# Interface substitutions in a nanobody designed against a bacterial DUF190 domain-containing protein

Target, a bacterial DUF190 domain-containing protein: MAIKATFFLPQRDNDGRDLTSEINAVQEECFVAFGGWTLMGYFKGVWRMESGVRQTDVSAVYMVILEEVDLPLLEAILKRFKAKTTQEAIFLEVVQNVDIRFL

Starting nanobody (VHH): QVQLQESGGGLVQAGGSLRLSCAASGSISNIQLTGWYRQAPGKEREFVAAILVTGATFYADSVKGRFTISRDNAKNTVYLQMNSLKPEDTAVYYCAVFKLGPILETYWGQGTQVTVSS

Folding the sequences together gives this model.
């Protein structure tokens, strides 16, 4: 059963480090594993960190289409991204029961 | 078309080890990913491990640290080394490949039974 997943990757880590190389790895892994990815845009977000500090960030928003059984693979890809950064969490939204057709 | 043949399943005591093999034949160019999945009776098929064409490997949390996926390109064969087996690992294990084409193409093997006794 196909699913649609949407996830956010911040452009900079919490210490200001550029995450372009880490994002490029996620793009390649999603291409190999799922056949592709869509960059939906860039969103500015604000949230409260565990320290209480306000954090503003710009994230690239990605969408991938995958089989539901492969959701743990996508999660593993995103966890590897997280492990290379100081990010406390990675946003992932999953929409199930989508009818995907390639014409 | 890709044909997949799994082997290496069987009965093993808890704490033991098995190595599964997935040999691919046929139109094997452009394989992007080979993965292992498993299905226990009354449960949905679940992801276990994958190796990408780049060599990168990924694991489900339930098997990380115990299972190792690897590939022998000369034999067109992917292996799943399963160590520290638990009764919860009992399932039919399926090999699958993702092949790049104009559509999403996944090919499945017939499966091999792994039974872990306590």
């Amino acid at each position: 059963m196909a699913i649609k997943a949407t996830f956010f990757l911040p452009q900079r880590d919490n210490d200001g480090r550029d995450l372009t190389s880490e994002i490029n790895a996620v793009q390649e892994e999603c291409f190999v594993a799922f056949g592709g990815w869509t960059l939906m845009g860039y969103f500015k977000g604000v949230w409260r960190m565990e320290s209480g500090v306000r954090q503003t960030d710009v994230s690239a928003v990605y969408m991938v289409i995958l089989e539901e059984v492969d959701l743990p693979l996508l999660e593993a890809i995103l966890k590897r991204f997280k492990a290379k950064t100081t990010q406390e969490a990675i946003f992932l939204e999953v929409v199930q029961n989508v009818d995907i057709r390639f014409l | 078309q890709v044909q997949l043949q799994e082997s290496g399943g069987g009965l093993v005591q808890a704490g033991g080890s098995l190595r599964l093999s997935c040999a691919a034949s046929g139109s094997i160019s452009n394989i992007q990913l080979t993965g292992w999945y498993r299905q226990a009776p009354g449960k949905e098929r679940e992801f276990v491990a994958a190796i990408l064409v780049t060599g990168a490997t990924f694991y489900a949390d339930s098997v990380k640290g115990r299972f190792t996926i690897s590939r022998d390109n000369a034999k067109n064969t992917v292996y799943l080394q399963m160590n520290s087996l638990k009764p919860e690992d009992t399932a039919v294990y399926y090999c699958a490949v993702f092949k790049l084409g104009p559509i999403l193409e996944t090919y499945w093997g017939q499966g091999t039974q792994v039974t872990v006794s306590s």

The site centred on two helical stretches of the target. Binder CDR1 and CDR2 met target E29, V32 and A33, with CDR2 extending to L73, A76, I77 and R80, while CDR3 reached F34. From the binder framework, Y37 hydrogen-bonded to target D70, F47 packed against P72 and L73, and D61 formed a salt bridge with K79.

Binding was never measured, and all structures and effects described here are computed predictions. Each variant was compared with the reference, the best design up to that point. Substitutions are always in the binder, and numbering is sequential along each chain rather than by an antibody scheme.

## 1. L52D+F98L+I103L+L104I

In CDR2, L52 packed against target E29 and V32. In CDR3, F98 grazed target A33, I103 grazed F102, and L104 rested on F34. Under these substitutions, the interface was predicted to become much weaker, and no reliable pose emerged. An aspartate beside target E29 may have been repelled, although the other changes could have contributed.

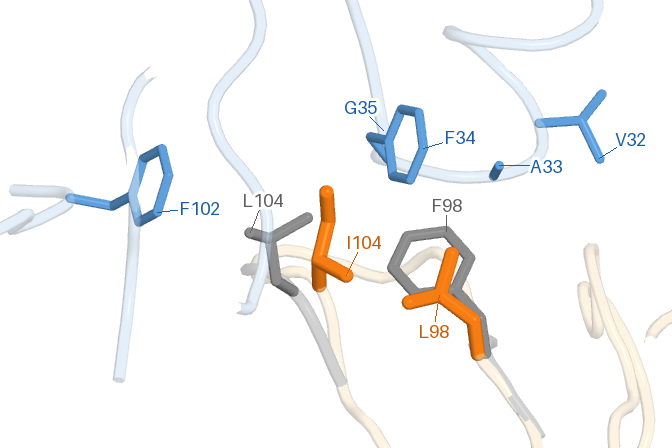
L104I and F98L near target A33, F34 and G35, laid onto the reference pose, with old side chains gray, new ones orange and target residues blue. These views use one predicted model apiece and draw its polar contacts as dashes; some don't hold up in repeat predictions, and the text doesn't count them.

## 2. L52Y+F98K

This variant altered L52, lying against target E29 and V32, and F98, at the edge of target A33. Compared with the reference, it was predicted to enhance affinity greatly and became the new reference. Y52 kept the packing and added a hydrogen bond to the target E29 backbone. K98 hydrogen-bonded to the target A33 backbone and formed a salt bridge with D70. Both side chains combine a nonpolar body with a polar tip, which probably suited this mixed surface.

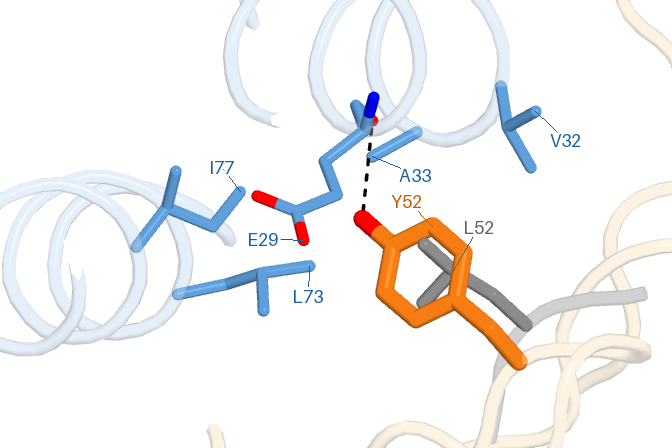
L52Y beside target E29, V32 and A33.

## 3. L33S+Y52L+G55D+K98N

L33 in CDR1 packed on target A33, G55 in CDR2 had no stable contact, and Y52 and K98 made their newly acquired polar bonds. After substitution, the binder was modelled as holding the target more loosely than the reference did. S33 and D55 made no lasting contact, L52 only packed, and N98 merely brushed target A33. Losing the salt bridge and both backbone hydrogen bonds was a plausible cause.

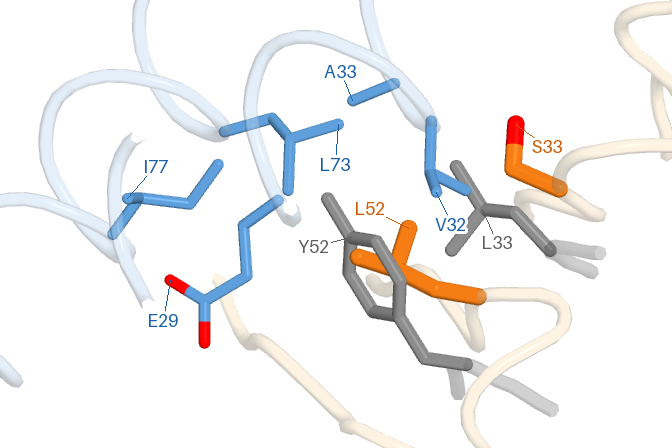
Y52L and L33S near target E29, V32 and A33.

## 4. Q32H+Y59G+L100Y+L104G

Q32 in CDR1 lay on target V32, and Y59 in CDR2 skimmed A76. In CDR3, L100 packed on target F31 and L104 on F34 and G35. Incorporating the four substitutions was predicted to reduce affinity sharply, leaving no dependable pose. The glycines may have cost packing and made the loops more flexible.

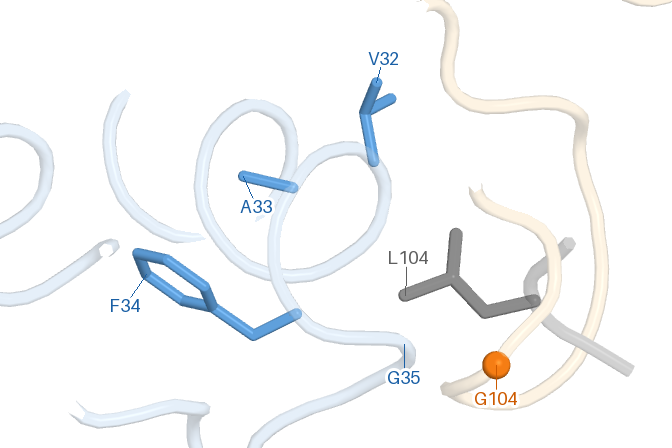
L104G near target F34 and G35, laid onto the reference pose.

## 5. Y52N+K98N

Asparagine replaced Y52, bonded to the target E29 backbone, and K98, paired with target D70. The variant appeared in the prediction to bind far less strongly than the reference. N52 scarcely reached target E29 and V32, while N98 hydrogen-bonded to the V32 and A33 backbone but offered no charge to D70. Binder T57 also lost its backbone hydrogen bond to target R80. The short amides apparently could not replace the packing and charge removed.

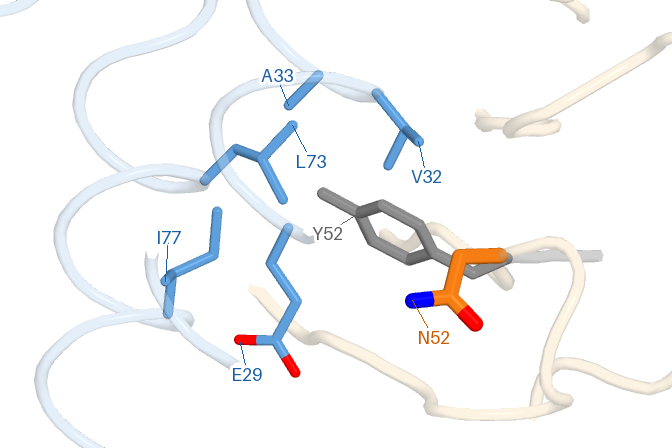
Y52N near target E29 and V32.

## 6. A56G+L100I

A56 in CDR2 lightly touched target R80, and L100 packed on target F31. Under A56G+L100I, the predicted interface became neither stronger nor weaker, and the reference was retained. G56 had no stable contact, and I100 still packed on target F31. Exchanging similar hydrophobic side chains and removing a marginal methyl group presumably changed little.

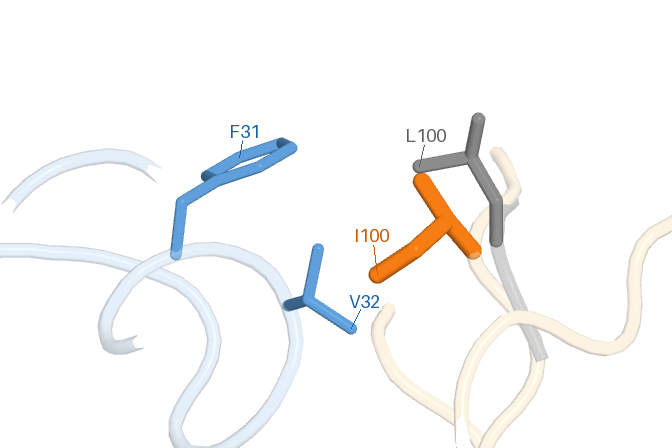
L100I beside target F31 and V32.

## 7. L33K+Y52N+Y59Q+L100F

L33 contacted target A33, Y52 covered E29 and V32, Y59 skimmed A76, and L100 met F31. Relative to the reference, this combination was predicted to reduce affinity severely. No pose could be assigned with confidence. Placing lysine and asparagine over the nonpolar target V32–A33 patch was one possible cause.

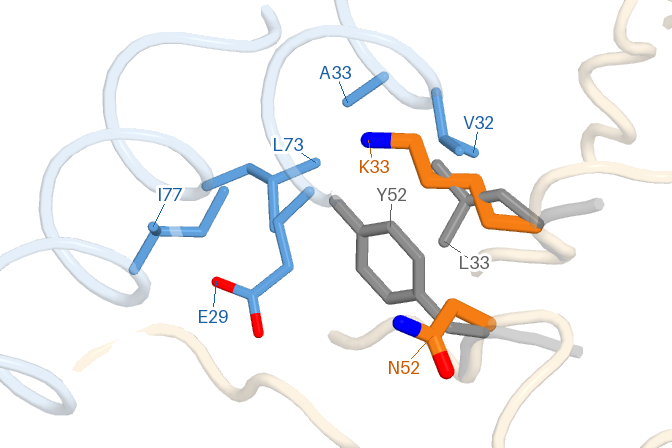
Y52N and L33K near target E29, V32 and A33, laid onto the reference pose.

## 8. F58H+K98L

F58 in CDR2 spanned target E29, L73, A76, I77 and R80, while K98 bonded to target A33 and D70. After F58H+K98L, the binder was expected to hold the target much more loosely, and its pose was uncertain. Leucine can make neither of the lysine's polar bonds, and histidine may have suited the largely nonpolar helix face less well than phenylalanine.

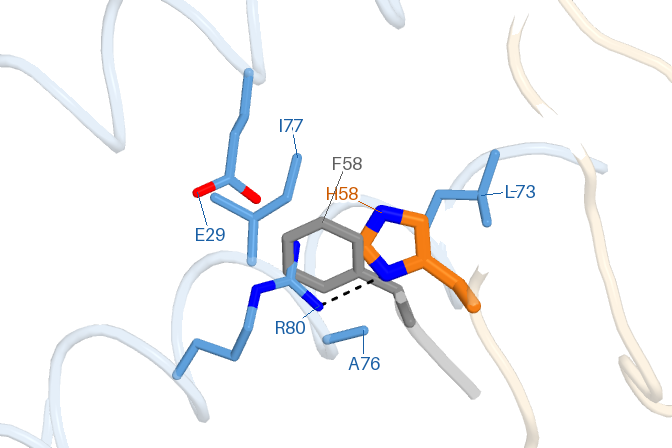
F58H near target L73, A76, I77 and R80.

## 9. L33D+Y52R+Y59F+L104I

L33 and Y52 together covered target E29, V32 and A33, Y59 lay at the edge of A76, and L104 packed on F34 and G35. Incorporating these substitutions greatly lowered predicted affinity and gave no trustworthy pose. Burying charges against target V32 and A33 may have been costly, even with acidic E29 close to the arginine.

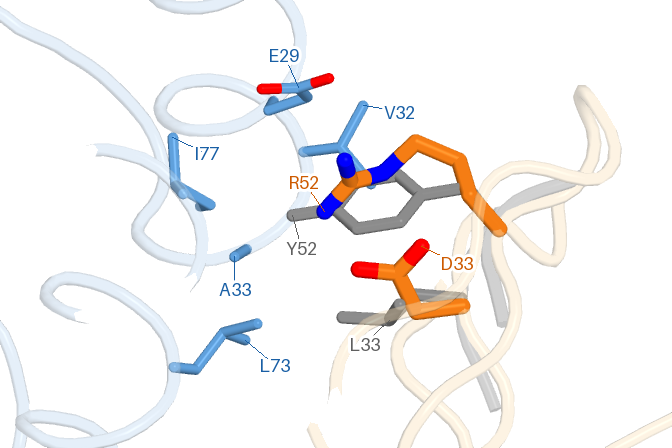
Y52R and L33D near target E29, V32 and A33, laid onto the reference pose.

## 10. Y52K+L104R

Basic residues replaced Y52, on target E29 and V32, and L104, on target F34 and G35. The variant seemed, as modelled, to bind much less strongly than the reference. K52 formed a salt bridge with target E28 but left V32. R104 paired with target E67, hydrogen-bonded to the I65 backbone and packed on F34 and L66, while binder K98 lost its hydrogen bond to target A33. The new ion pairs probably did not repay the lost contacts and the cost of shedding water.

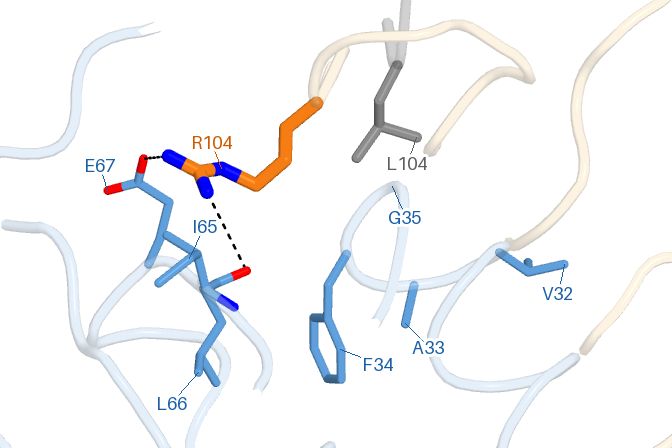
L104R among target F34, I65, L66 and E67.

## 11. F58V+L104H

F58 lay across the target helix bearing L73, A76, I77 and R80 and also reached E29, while L104 rested on F34 and G35. Under F58V+L104H, the computed interface became far weaker. V58 reached only target L73 and A76. H104 kept the leucine's contacts and added a hydrogen bond to the target A33 backbone. Reduced packing at position 58 or the more polar residue at 104 could have been responsible.

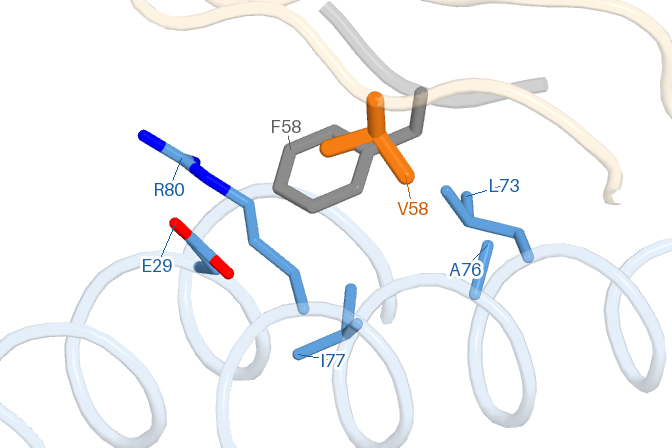
F58V near target L73, A76 and I77.

## 12. T57A+F58G

T57 in CDR2 made a backbone hydrogen bond to target R80, next to the broad contact of F58. Compared with the reference, T57A+F58G was predicted to enhance affinity, and it was carried forward. A57 kept the hydrogen bond, but G58 only grazed target A76 and R80. Binder A56 now packed on target R80 and binder L33 on target V32, whereas K98 lost its salt bridge and D61 approached the like-charged target E75. These contacts did not readily explain the gain.

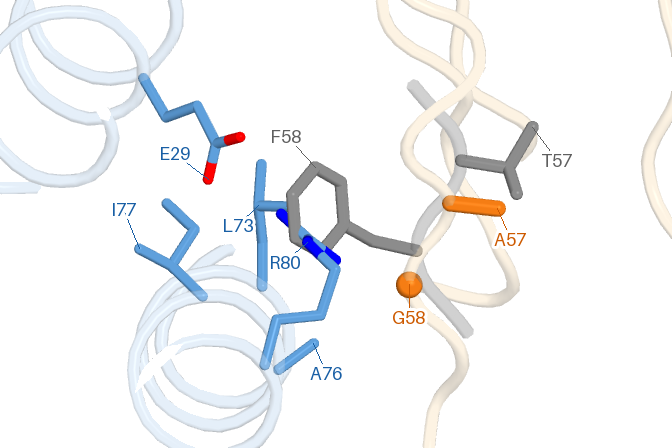
F58G and T57A near target L73, A76, I77 and R80.

## 13. A56P+G58F

A56 packed on target R80, and G58 made only slight contact with A76 and R80. After A56P+G58F, the binder was predicted to hold the target about as tightly as the reference, which was kept. P56 still packed on target R80, F58 regained its broad contact, and binder K98 again paired with target D70. Unless proline offset a benefit, phenylalanine and glycine served comparably in this background.

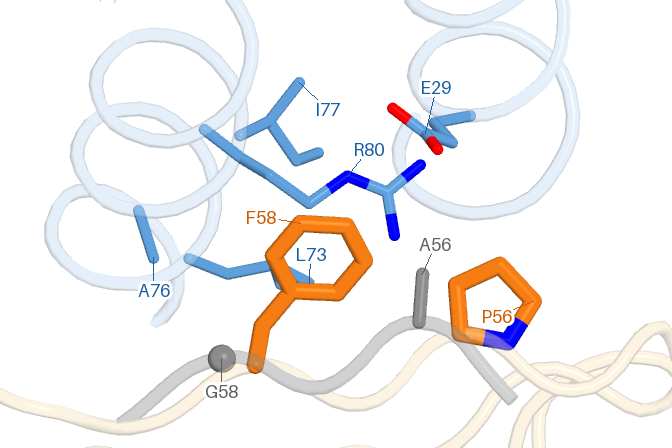
G58F and A56P near target L73, A76, I77 and R80.

## 14. Y52L+G58F+P102E+E105R

Y52 bonded to the target E29 backbone and G58 grazed A76 and R80, while P102 and E105 in CDR3 had no stable contacts. Incorporating all four substitutions was predicted to boost affinity, and this variant became the reference. The pose shifted, with L52 packing on target E29 and V32 and F58 spanning the helix face. E102 made no lasting contact and R105 just reached target E67, but binder K98 now formed salt bridges with both E67 and D70. Reversing the charge near these acidic residues may have helped, although no substitution was isolated.

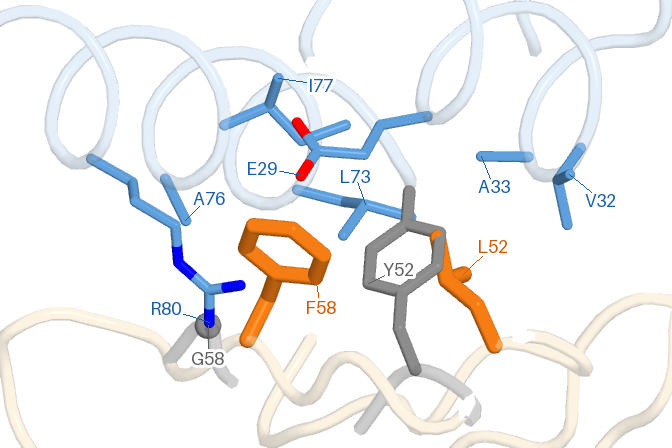
Y52L and G58F near target E29, V32, L73 and R80.

## 15. V53W+A56Y+A57D+F58H

Within CDR2, V53 packed on target V32, A56 brushed R80, A57 bonded to R80 through the backbone, and F58 covered the helix face. The variant was computed to bind less strongly than the reference. W53 stayed on target V32, Y56 packed on E29 and R80, and D57 added a salt bridge with R80. H58 hydrogen-bonded to target E29, while binder A50 lost contact with target L73. The added contacts left the decline unexplained, though a polar ring against target L73 and I77 may have contributed.

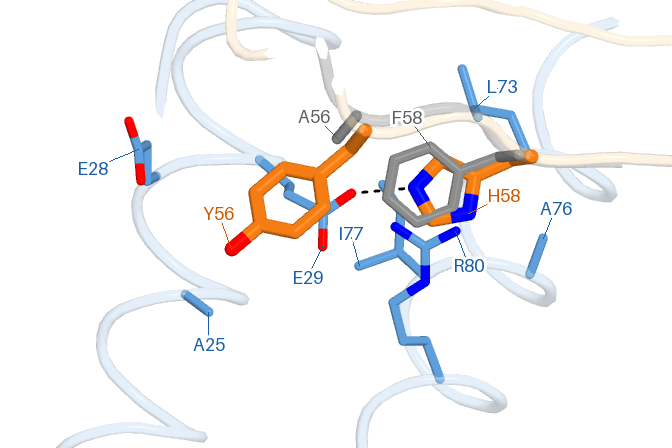
F58H and A56Y near target E29, L73, I77 and R80.

## 16. A57T+T106K

A57 made the backbone hydrogen bond to target R80, and T106 in CDR3 hydrogen-bonded to target E67. Under A57T+T106K, the predicted strength of the interface was essentially unchanged, so the reference stood. T57 preserved the backbone bond. K106 formed salt bridges with target E67 and D70, but binder K98 lost its pairing with D70, suggesting that the lysines competed for one partner.

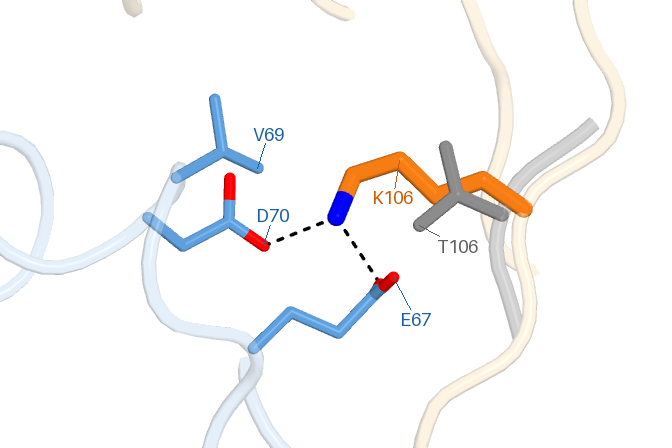
T106K beside target E67, V69 and D70.

## 17. L33M+L52Y+T54K+F58V

L33 packed on target A33 and L52 on E29 and V32. T54 in CDR2 skimmed target E28 and V32, and F58 spanned the helix face. Relative to the reference, the combination was predicted to reduce affinity substantially. M33 additionally reached target L73, Y52 hydrogen-bonded to E29, and K54 paired with E28, but V58 touched only L73 and A76. Valine may again have fitted poorly, although the result with glycine showed that lost bulk alone was an insufficient explanation.

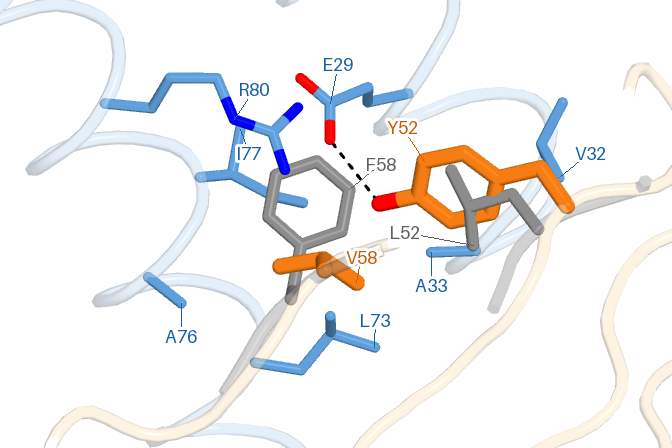
F58V and L52Y near target E29, V32, L73 and A76.

## Final design and preferences of the target

The best design overall was variant 14: QVQLQESGGGLVQAGGSLRLSCAASGSISNIQLTGWYRQAPGKEREFVAAILVTGAAFYADSVKGRFTISRDNAKNTVYLQMNSLKPEDTAVYYCAVKKLGEILRTYWGQGTQVTVSS

It differed from the start by T57A+F98K+P102E+E105R and was predicted to bind far more strongly, with a confidently modelled interface.

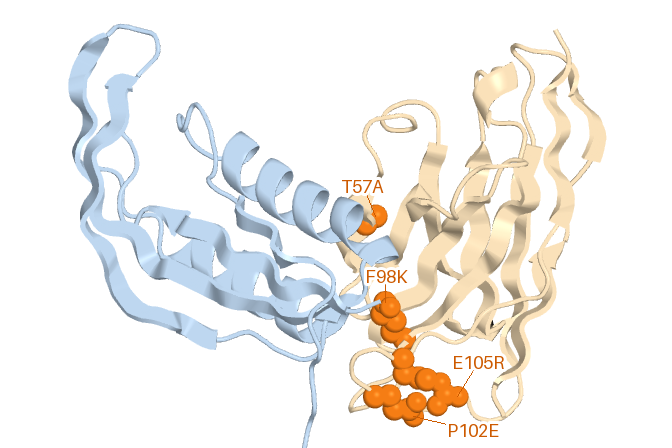
The final complex, with the target pale blue, the binder pale orange and side chains that differ from the start as orange spheres.

Although substitutions were always tested in combination, the predictions favored a largely nonpolar interface with lysine at binder position 98, facing target E67 and D70. A second lysine at 106 brought no evident gain. Leucine or tyrosine suited position 52 over target E29 and V32, and leucine was retained at 33, on target A33, and at 104, which finally packed on target A2, I65, L66, E67 and F102. Position 58 accepted phenylalanine across target L73, A76 and I77, or glycine alongside A57. Position 57 held target R80 through its backbone with either alanine or threonine, and position 100 accepted leucine or isoleucine against target F31. Framework Y37, F47 and D61 kept their starting contacts in the final design.

The predictions disfavored variants with charged or small polar residues at 33 or 52, valine or histidine at 58, or any tested replacement of K98 or L104. Extra salt bridges did not by themselves signal higher predicted affinity, particularly when they displaced existing contacts.